Biochemist: The target is a winged helix-turn-helix domain-containing protein from Alloprevotella: MFTEKVGELAGKIWVALNENGKLTGKELKKYIKVRADKELYLGLGWLLREDKIDVTESDKEILVVLK
The starting antibody Fv, numbered sequentially along each chain, is: VH: EVQLVESGGGLVQPGGSLRLSCAASGFTFSDYDMNWVRQAPGKGLEWVGEIPISRFKYTTHYAESVKGRFTISRDDSKNSLYLQMNSLKTEDTAVYYCAREEFFEDSSGNGYFYFDPWGQGTTVTVSS VL: DIVMTQTPLSLSVTPGQPASISCKSSQSLDSLGFPSFLNWVLQKPGQSPQRLIYEISNRFSGVPDRFSGSGSGTDFTLKISRVEAEDVGVYYCMQIGEVSTFGQGTKLEIK

Here is the predicted structure of the unmutated complex.
């Protein structure tokens, strides 16, 4: 249930990155219409665990890219 | 002043085609996703589709009722949004509005989406 | 697609009395992975739609505080604590997502 929903969100993030290249956290929220950072970070954590993405951080912003 | 002005509505026969325009002013048009919404006579609002910004490769989404017949496009250099309507049906008779999709983040990182502003609408009548 | 269902479809209210409009979605708008954003829109007679409330309960600038929104999950409510003549029009709930959808509208009239 919750695992399936987080997996679906991770899939949406992966597709967004594949279609658009690297995206910031704000761009990801706008593109996939995610409500809050906590939801976004659940999906990012899933992809990080699967070794599918790199995340870098600068100031107040993250940048996400497919490996 | 932020404004959206639709044009290109008119009378057309079933099976015909029509192209609507939405002229934007008073804001940086290229920063905003844009939507078309329609309203049949005496009926409620029906979302038609959305076109995002260039950063997202203008990848459109459509309501099932218009998919395959309508095409949304934009020209950011002209601050203009378009709706190409093909294979028109009598049920496509409506006032067509364009609407700017706002995305905003608060200080806690929560995102919000809403439509503002809306245009004045342009009337399409599909009749034999 | 998420179906938005409003009740009632028509309201006739004596000035100064409260009004309440229900909006129900066919699936939760709080769902992780497929979030949707609940808004309320007003269409006054002869006018184009205009913003009223975003994300369930947040009033736009210029919207009187007699308007309030509430709800979660699938059940949402717009309330007007004391209806005034300028409030006449059709009220729509809508959800914004990959595919956006509107409720049928609720026509508010003064009796």
């Amino acid at each position: 249930m919750f695992t399936e929903k987080v997996g679906e969100l991770a899939g949406k993030i992966w597709v967004a990155l594949n279609e658009n290249g690297k995206l910031t956290g704000k761009e990801l929220k706008k593109y996939i219409k995610v409500r809050a950072d906590k939801e976004l970070y659940l999906g990012l954590g899933w992809l990080l665990r699967e070794d599918k993405i790199d995340v870098t951080e600068s100031d107040k912003e993250i940048l996400v890219v497919l490996k | 002043e932020v404004q959206l002005v639709e044009s290109g509505g008119g009378l057309v026969q079933p099976g015909g085609s029509l192209r609507l325009s939405c002229a934007a002013s008073g804001f940086t048009f290229s920063d905003y996703d844009m939507n078309w919404v329609r309203q049949a006579p005496g009926k409620g609002l029906e979302w038609v589709g959305e076109i995002p910004i260039s950063r997202f490769k203008y990848t459109t989404h459509y309501a099932e009722s218009v998919k395959g017949r309508f095409t949304i496009s934009r020209d950011d250099s002209k601050n203009s949004l378009y709706l190409q309507m093909n294979s028109l049906k009598t049920e496509d008779t409506a006032v067509y509005y364009c609407a700017r999709e706002e995305f905003f983040e608060d200080s806690s990182g929560n995102g919000y989406f809403y439509f503002d502003p809306w245009g004045q609408g342009t009337t399409v009548t599909v009749s034999s | 697609d998420i179906v938005m269902t409003q009740t009632p479809l028509s309201l006739s209210v004596t000035p100064g009395q409260p009004a309440s409009i229900s909006c129900k979605s066919s699936q939760s708008l709080d769902s992780l992975g497929f979030p949707s954003f609940l808004n309320w829109v007003l269409q006054k007679p002869g006018q184009s739609p205009q913003r009223l409330i975003y994300e369930i309960s947040n009033r736009f600038s210029g919207v009187p505080d007699r308007f309030s929104g509430s709800g979660s999950g699938t059940d949402f409510t717009l309330k007007i604590s004391r209806v005034e003549a300028e409030d006449v029009g059709v009220y729509y709930c809508m959800q914004i997502g990959e595919v956006s959808t509107f409720g049928q509208g609720t026509k508010l009239e003064i009796k």

Structural biologist: All structures and binding effects here are computed predictions, not experimental measurements.

Biochemist: Heavy G111 makes a backbone-to-backbone hydrogen bond with target R35. Does G111->N push predicted affinity up or down?

Structural biologist: Neither direction, it seems, so the start remains the running best. Asparagine keeps that bond and adds others to the backbone of target V34 and R35. Contacts with target K26 and K29 are lost elsewhere, perhaps cancelling the gain.

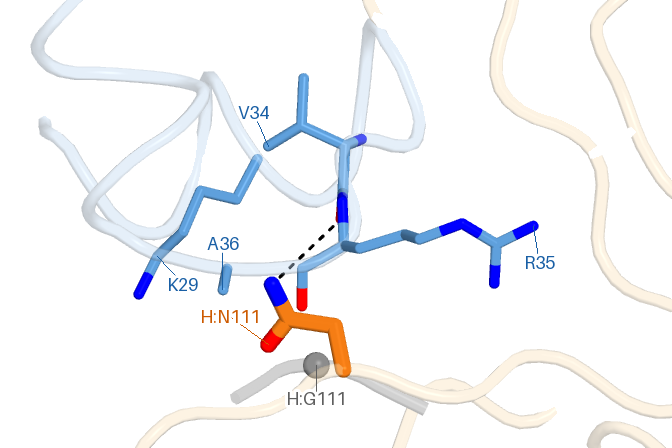
Heavy G111->N, with the old side chain gray, the new one orange, and target K29, V34, R35 and A36 blue. In every panel, a dashed line is a polar contact in that particular model; the text follows the consensus of the predictions, so the two can differ.

Biochemist: Heavy F56 rests against target E27, K30 and Y31, and heavy F113 against K30 and K33. Do F56->D and F113->Y together improve predicted affinity?

Structural biologist: No, predicted affinity drops, and neither is kept. The binding geometry is too uncertain to read contacts from. Aspartate near target E27 might be repelled, but I can't separate the two mutations.

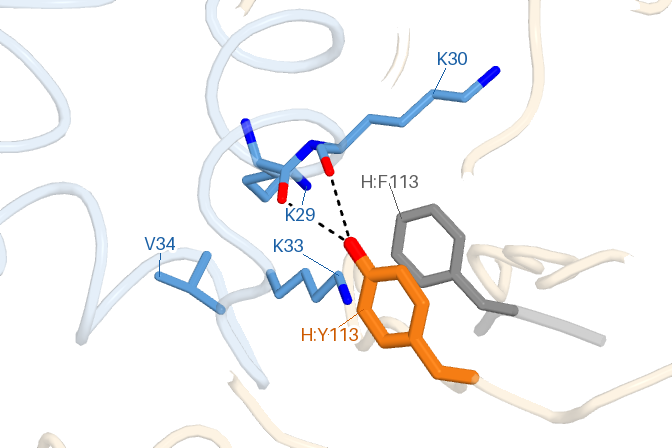
Heavy F113->Y with target K29, K30, K33 and V34.

Biochemist: Light S31 only grazes target K5. True or false: light S31->E with heavy F113->P, removing the ring beside target K30 and K33, weakens predicted binding.

Structural biologist: True, it is predicted to weaken, so the start stays. Glutamate forms a salt bridge with target K5, but proline makes no lasting contact, and other binder residues lose their packing against K30 and K33. Those losses may outweigh the bridge.

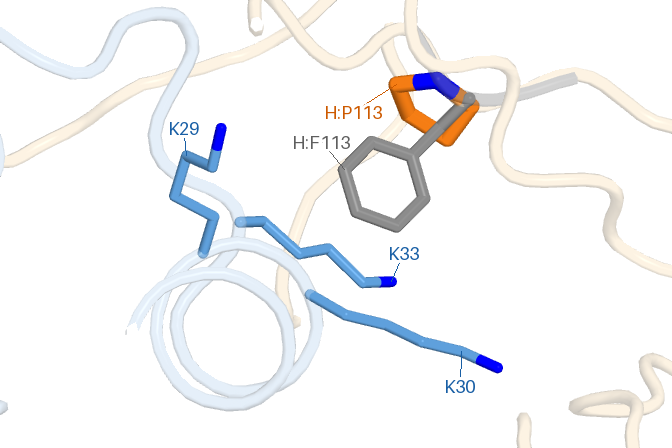
Heavy F113->P with target K29, K30 and K33.

Biochemist: Light S36 hydrogen-bonds through its backbone to target R35. Which way does S36->T move modelled affinity?

Structural biologist: Neither way, apparently, and serine stays. Threonine makes the same bond, which needs no particular side chain and may explain the tolerance.

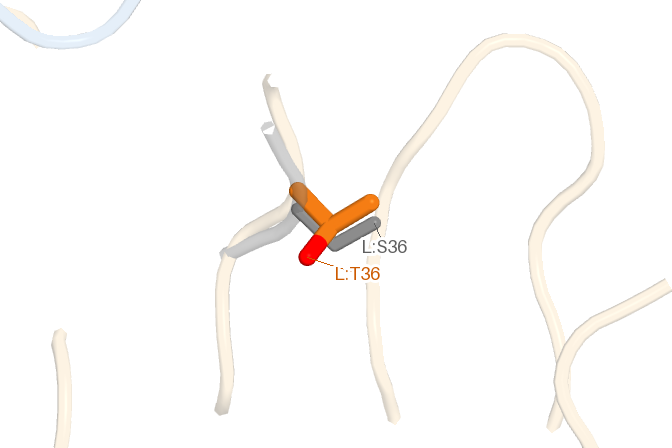
Light S36->T, with no target residue near enough to draw.

Biochemist: The heavy G109 backbone bonds to target K29. Light L32 contacts target F2, K5, V6, E39 and L42, and light P35 contacts V34. Does combining heavy G109->Y with light L32->D and P35->W improve affinity in the predictions?

Structural biologist: No, predicted affinity is steady, and none carries forward. Tyrosine keeps the backbone bond. Aspartate gives up nearly all of leucine's contacts, while tryptophan lies against target E8, L9 and K12, possibly compensating.

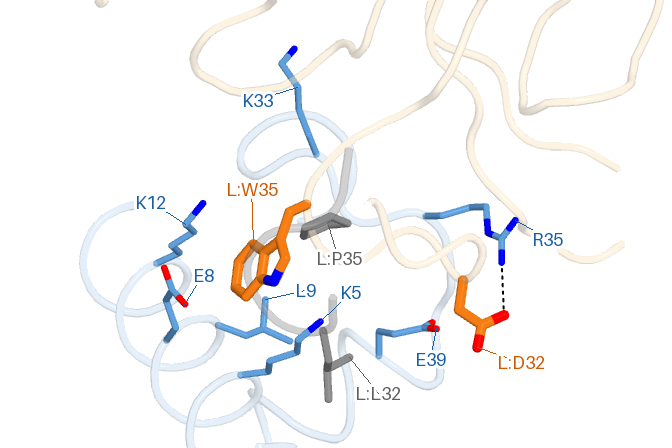
Light L32->D and P35->W, with the old binder overlaid on the new pose, beside target K5, E8, L9, K12 and E39.

Biochemist: True or false: light S31->N and L32->I, changing the serine that skims target K5 and the leucine against F2 and V6, weaken predicted binding.

Structural biologist: False, predicted binding strengthens, and this becomes the running best. Asparagine settles against target K5, and isoleucine retains leucine's partners except L42. Light E98 also gains a salt bridge to target K12. Fuller contact with a hydrophobic anchor preserved may explain it, though neither mutation is isolated.

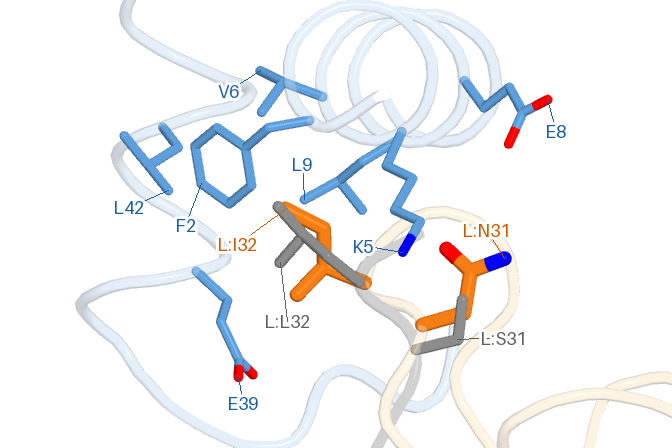
Light S31->N and L32->I with target F2, K5, V6, E39 and L42.

Biochemist: Heavy F56 covers target E27, K30 and Y31, while light G33 brushes K5, E8, L9 and K12. Do heavy F56->L and light G33->Y send computed affinity up or down?

Structural biologist: Far down, so both are discarded. Leucine makes a backbone bond to target N20 but retains only Y31 of the ring's partners. Tyrosine reaches target F2, K5 and V6, and light N31 loses K5. Both lost aromatic surface and crowding could contribute.

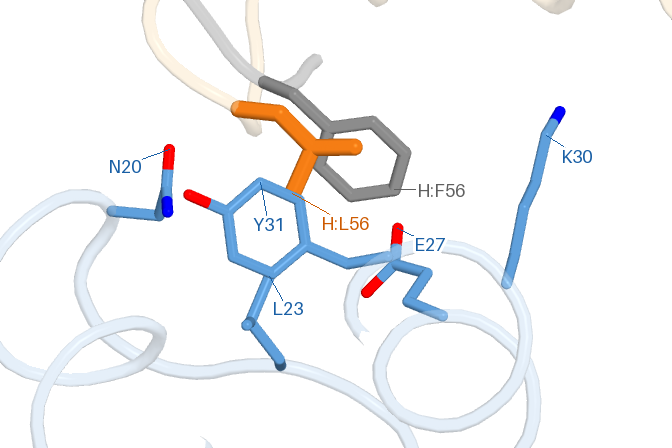
Heavy F56->L with target N20, L23, E27, K30 and Y31.

Biochemist: Does heavy G109->D, at the glycine whose backbone bonds to target K29, improve predicted affinity?

Structural biologist: No, it holds steady, and glycine stays. The bond survives, but aspartate sits near target D37, where repulsion may offset any attraction to this lysine-rich surface.

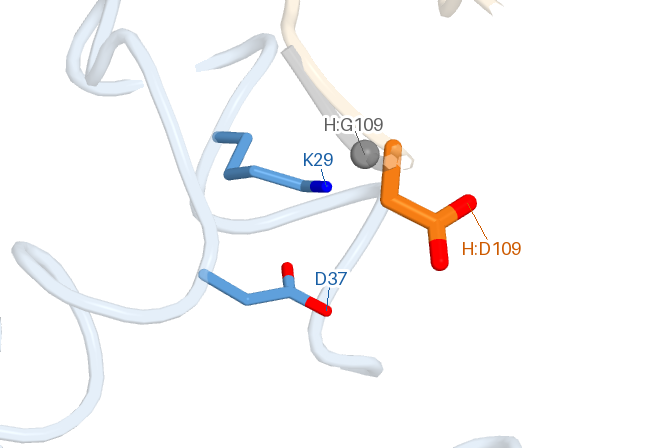
Heavy G109->D with target K29 and D37.

Biochemist: Heavy E105 contacts target K26 and salt-bridges K29. Heavy N110 skims target R35 and A36, and light G33 skims the K5 helix. True or false: heavy E105->A and N110->I with light G33->Y weaken predicted binding.

Structural biologist: True, it is predicted to be much weaker, and none is kept. Alanine loses the salt bridge, and isoleucine remains peripheral. Tyrosine presses against target F2, K5, V6 and L9, and light N31 again loses K5. That makes the tyrosine a suspect, although it never appears alone.

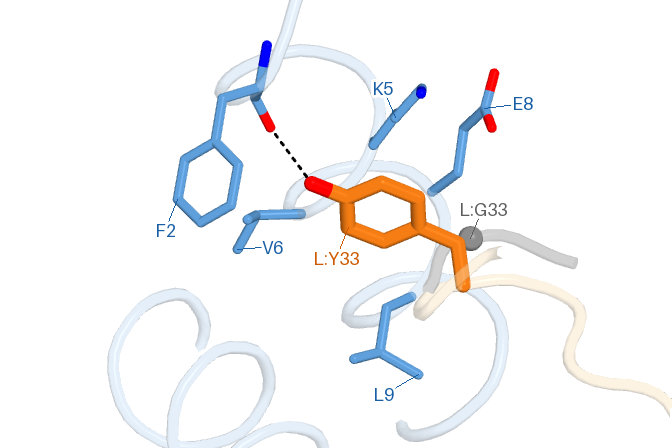
Light G33->Y with target F2, K5, V6, E8 and L9.

Biochemist: Heavy G109 and light S36 bond through their backbones to target K29 and R35, respectively. Do heavy G109->V and light S36->R raise or lower expected affinity?

Structural biologist: They lower it, so the running best stands. Both bonds persist and valine touches target D37, but light E98 loses its bridge to target K12. Arginine may be unwelcome near such a basic surface, though the contacts don't settle the cause.

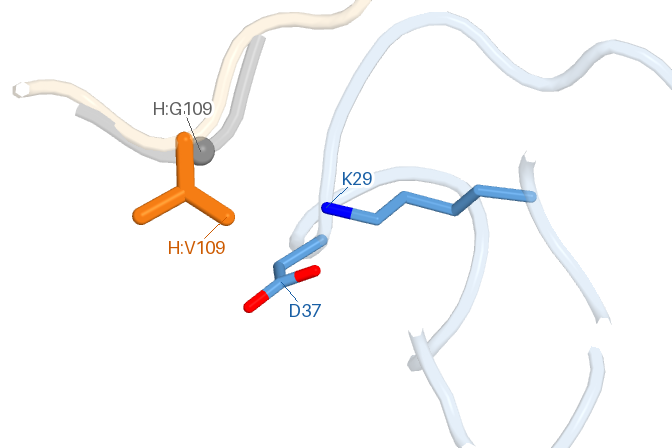
Heavy G109->V with target K29 and D37.

Biochemist: Heavy P52 has no consistent contact with the target. Does P52->K improve modelled affinity?

Structural biologist: Yes, modelled affinity improves, giving a new running best. Lysine lies along target Y31 and hydrogen-bonds to its backbone, while the heavy D31 backbone gains a bond to target K30. These gains seem to outweigh the like charge of nearby target K33 and lost salt bridges to K30 and K12.

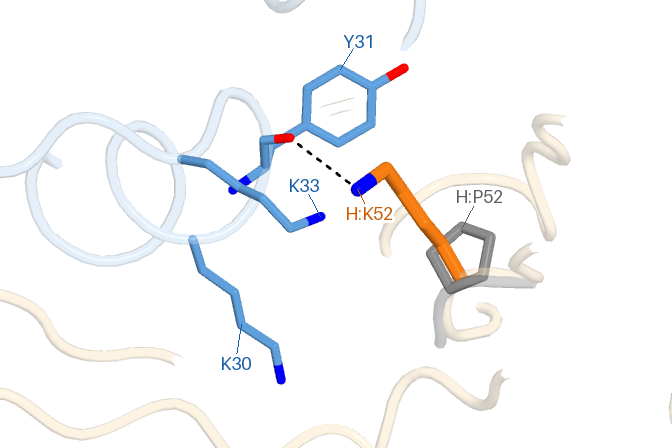
Heavy P52->K with target K30, Y31 and K33.

Biochemist: Heavy D33 now only grazes target K30, heavy G111 bonds to the R35 backbone, and heavy F113 leans on K30 and K33. True or false: D33->E, G111->S and F113->N together weaken predicted binding.

Structural biologist: False, it is predicted to strengthen, and all three join the running best. Glutamate salt-bridges target K30, plausibly through its longer reach. Serine keeps the R35 bond, nestles against that residue and bonds to the target V34 backbone. Asparagine hardly reaches K33, so the polar gains may cover for the missing ring, but the credit belongs to the set.

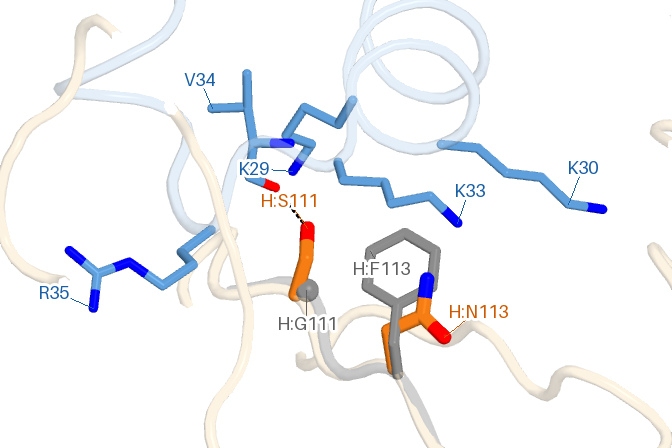
Heavy G111->S and F113->N with target K29, K30, K33, V34 and R35.

Biochemist: Heavy F103 lies across target K26, K29 and K30, and the light L29 backbone bonds to R35. Do heavy F103->D and light L29->Q push predicted affinity up or down?

Structural biologist: Down, and neither is retained. Glutamine preserves the backbone bond. Aspartate salt-bridges target K30, but the ring's packing disappears, along with hydrogen bonds elsewhere. Lysines have long hydrocarbon stems, and covering them may matter more here than pairing a charge.

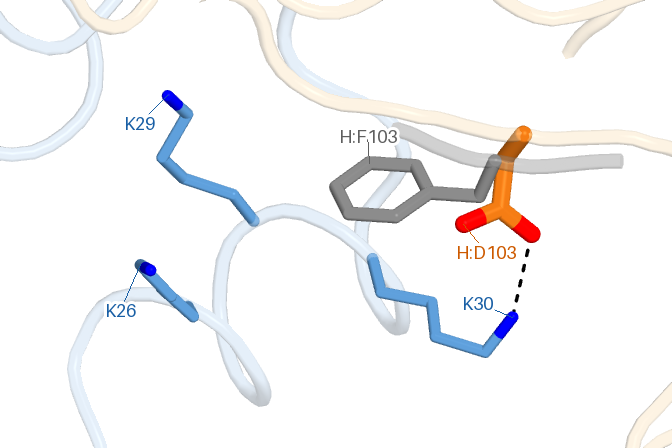
Heavy F103->D with target K26, K29 and K30.

Biochemist: Heavy E105 rests on target K26 and K29, salt-bridging the latter, and light F34 touches target E8. Do heavy E105->Y and light F34->N improve computed affinity?

Structural biologist: No, it stays about level, so both are left behind. Tyrosine still contacts both lysines and trades the bridge for a bond to the K26 backbone. Asparagine hydrogen-bonds to target K12. It looks like an even exchange.

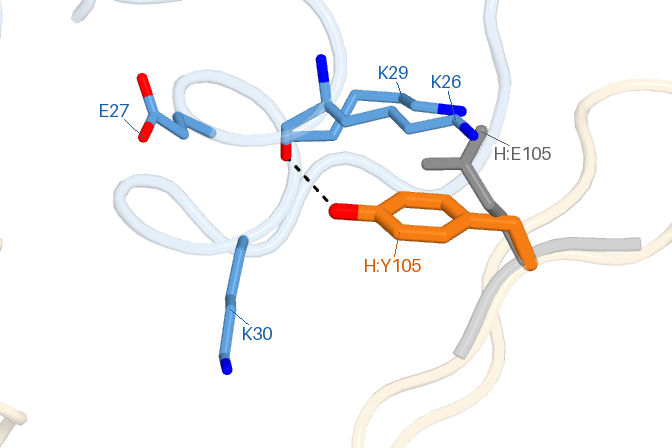
Heavy E105->Y with target K26, E27, K29 and K30.

Biochemist: True or false: light F34->R, replacing the ring against target E8, weakens predicted binding.

Structural biologist: False; predicted binding barely shifts, and phenylalanine stays. Arginine merely brushes target K12, suggesting that the E8 contact contributes little.

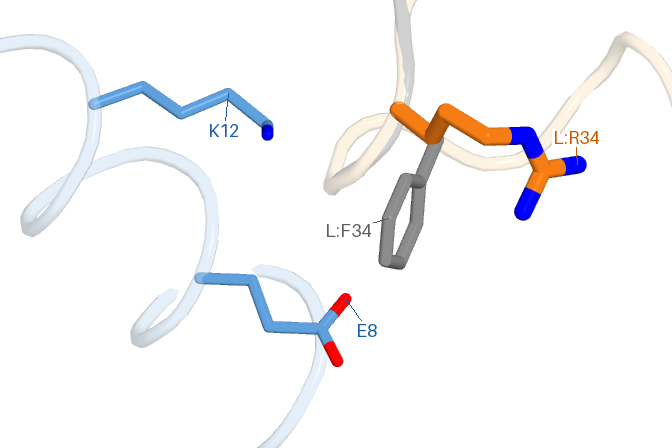
Light F34->R with target E8 and K12.

Biochemist: Light I32 contacts target F2, K5, V6 and E39, and light G33 skims K5, E8, L9 and K12. Which way do I32->L and G33->S move expected affinity?

Structural biologist: Neither way, it seems, so the running best is unchanged. Leucine swaps target V6 for L9, and serine hydrogen-bonds to E8. Similar hydrophobic bulk beside a small residue probably preserves the fit.

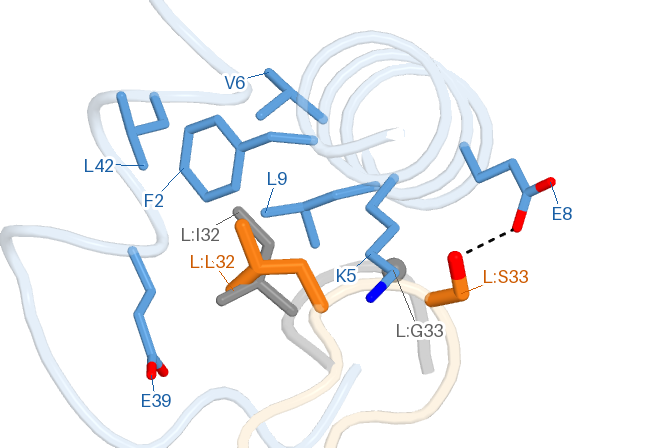
Light I32->L and G33->S with target F2, K5, V6, E8, L9 and E39.

Biochemist: Which design is best overall?

Structural biologist: The one carrying heavy D33->E, P52->K, G111->S and F113->N with light S31->N and L32->I. It is predicted to bind far better than the start, with a confidently modelled interface: VH: EVQLVESGGGLVQPGGSLRLSCAASGFTFSDYEMNWVRQAPGKGLEWVGEIKISRFKYTTHYAESVKGRFTISRDDSKNSLYLQMNSLKTEDTAVYYCAREEFFEDSSGNSYNYFDPWGQGTTVTVSS VL: DIVMTQTPLSLSVTPGQPASISCKSSQSLDNIGFPSFLNWVLQKPGQSPQRLIYEISNRFSGVPDRFSGSGSGTDFTLKISRVEAEDVGVYYCMQIGEVSTFGQGTKLEIK

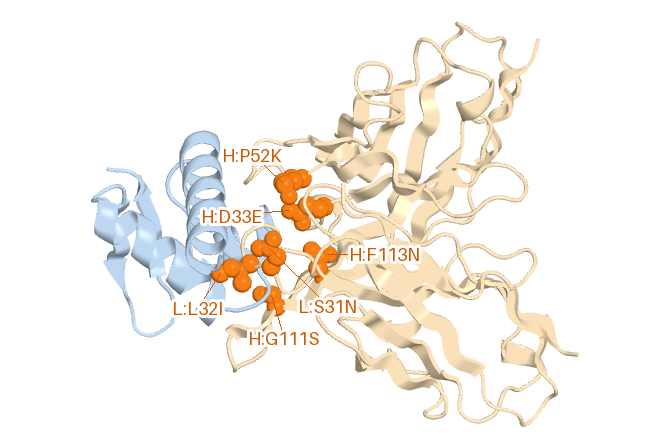
The whole final complex, with the target pale blue, the binder pale orange and side chains that differ from the start as orange spheres.

Biochemist: What does this target want from a binder?

Structural biologist: The predictions favor acids that reach its basic residues: heavy E33 for target K30, heavy E50 and E101 for K33, and light D30 and E55 for R35. Heavy R55 pairs with target E27. They also favor aromatic rings at heavy 56 and 103 over the lysine stems, lysine at heavy 52 against target Y31, and, within their respective sets, serine at heavy 111 and light N31 beside a hydrophobic light 32. Light 34 is tolerant, and heavy 113 need not be aromatic.

They argue against bulk at light 33, aspartate at heavy 56 or 103, proline at heavy 113, and heavy V109 paired with light R36. Those warnings all come from combined mutations, so individual blame remains uncertain.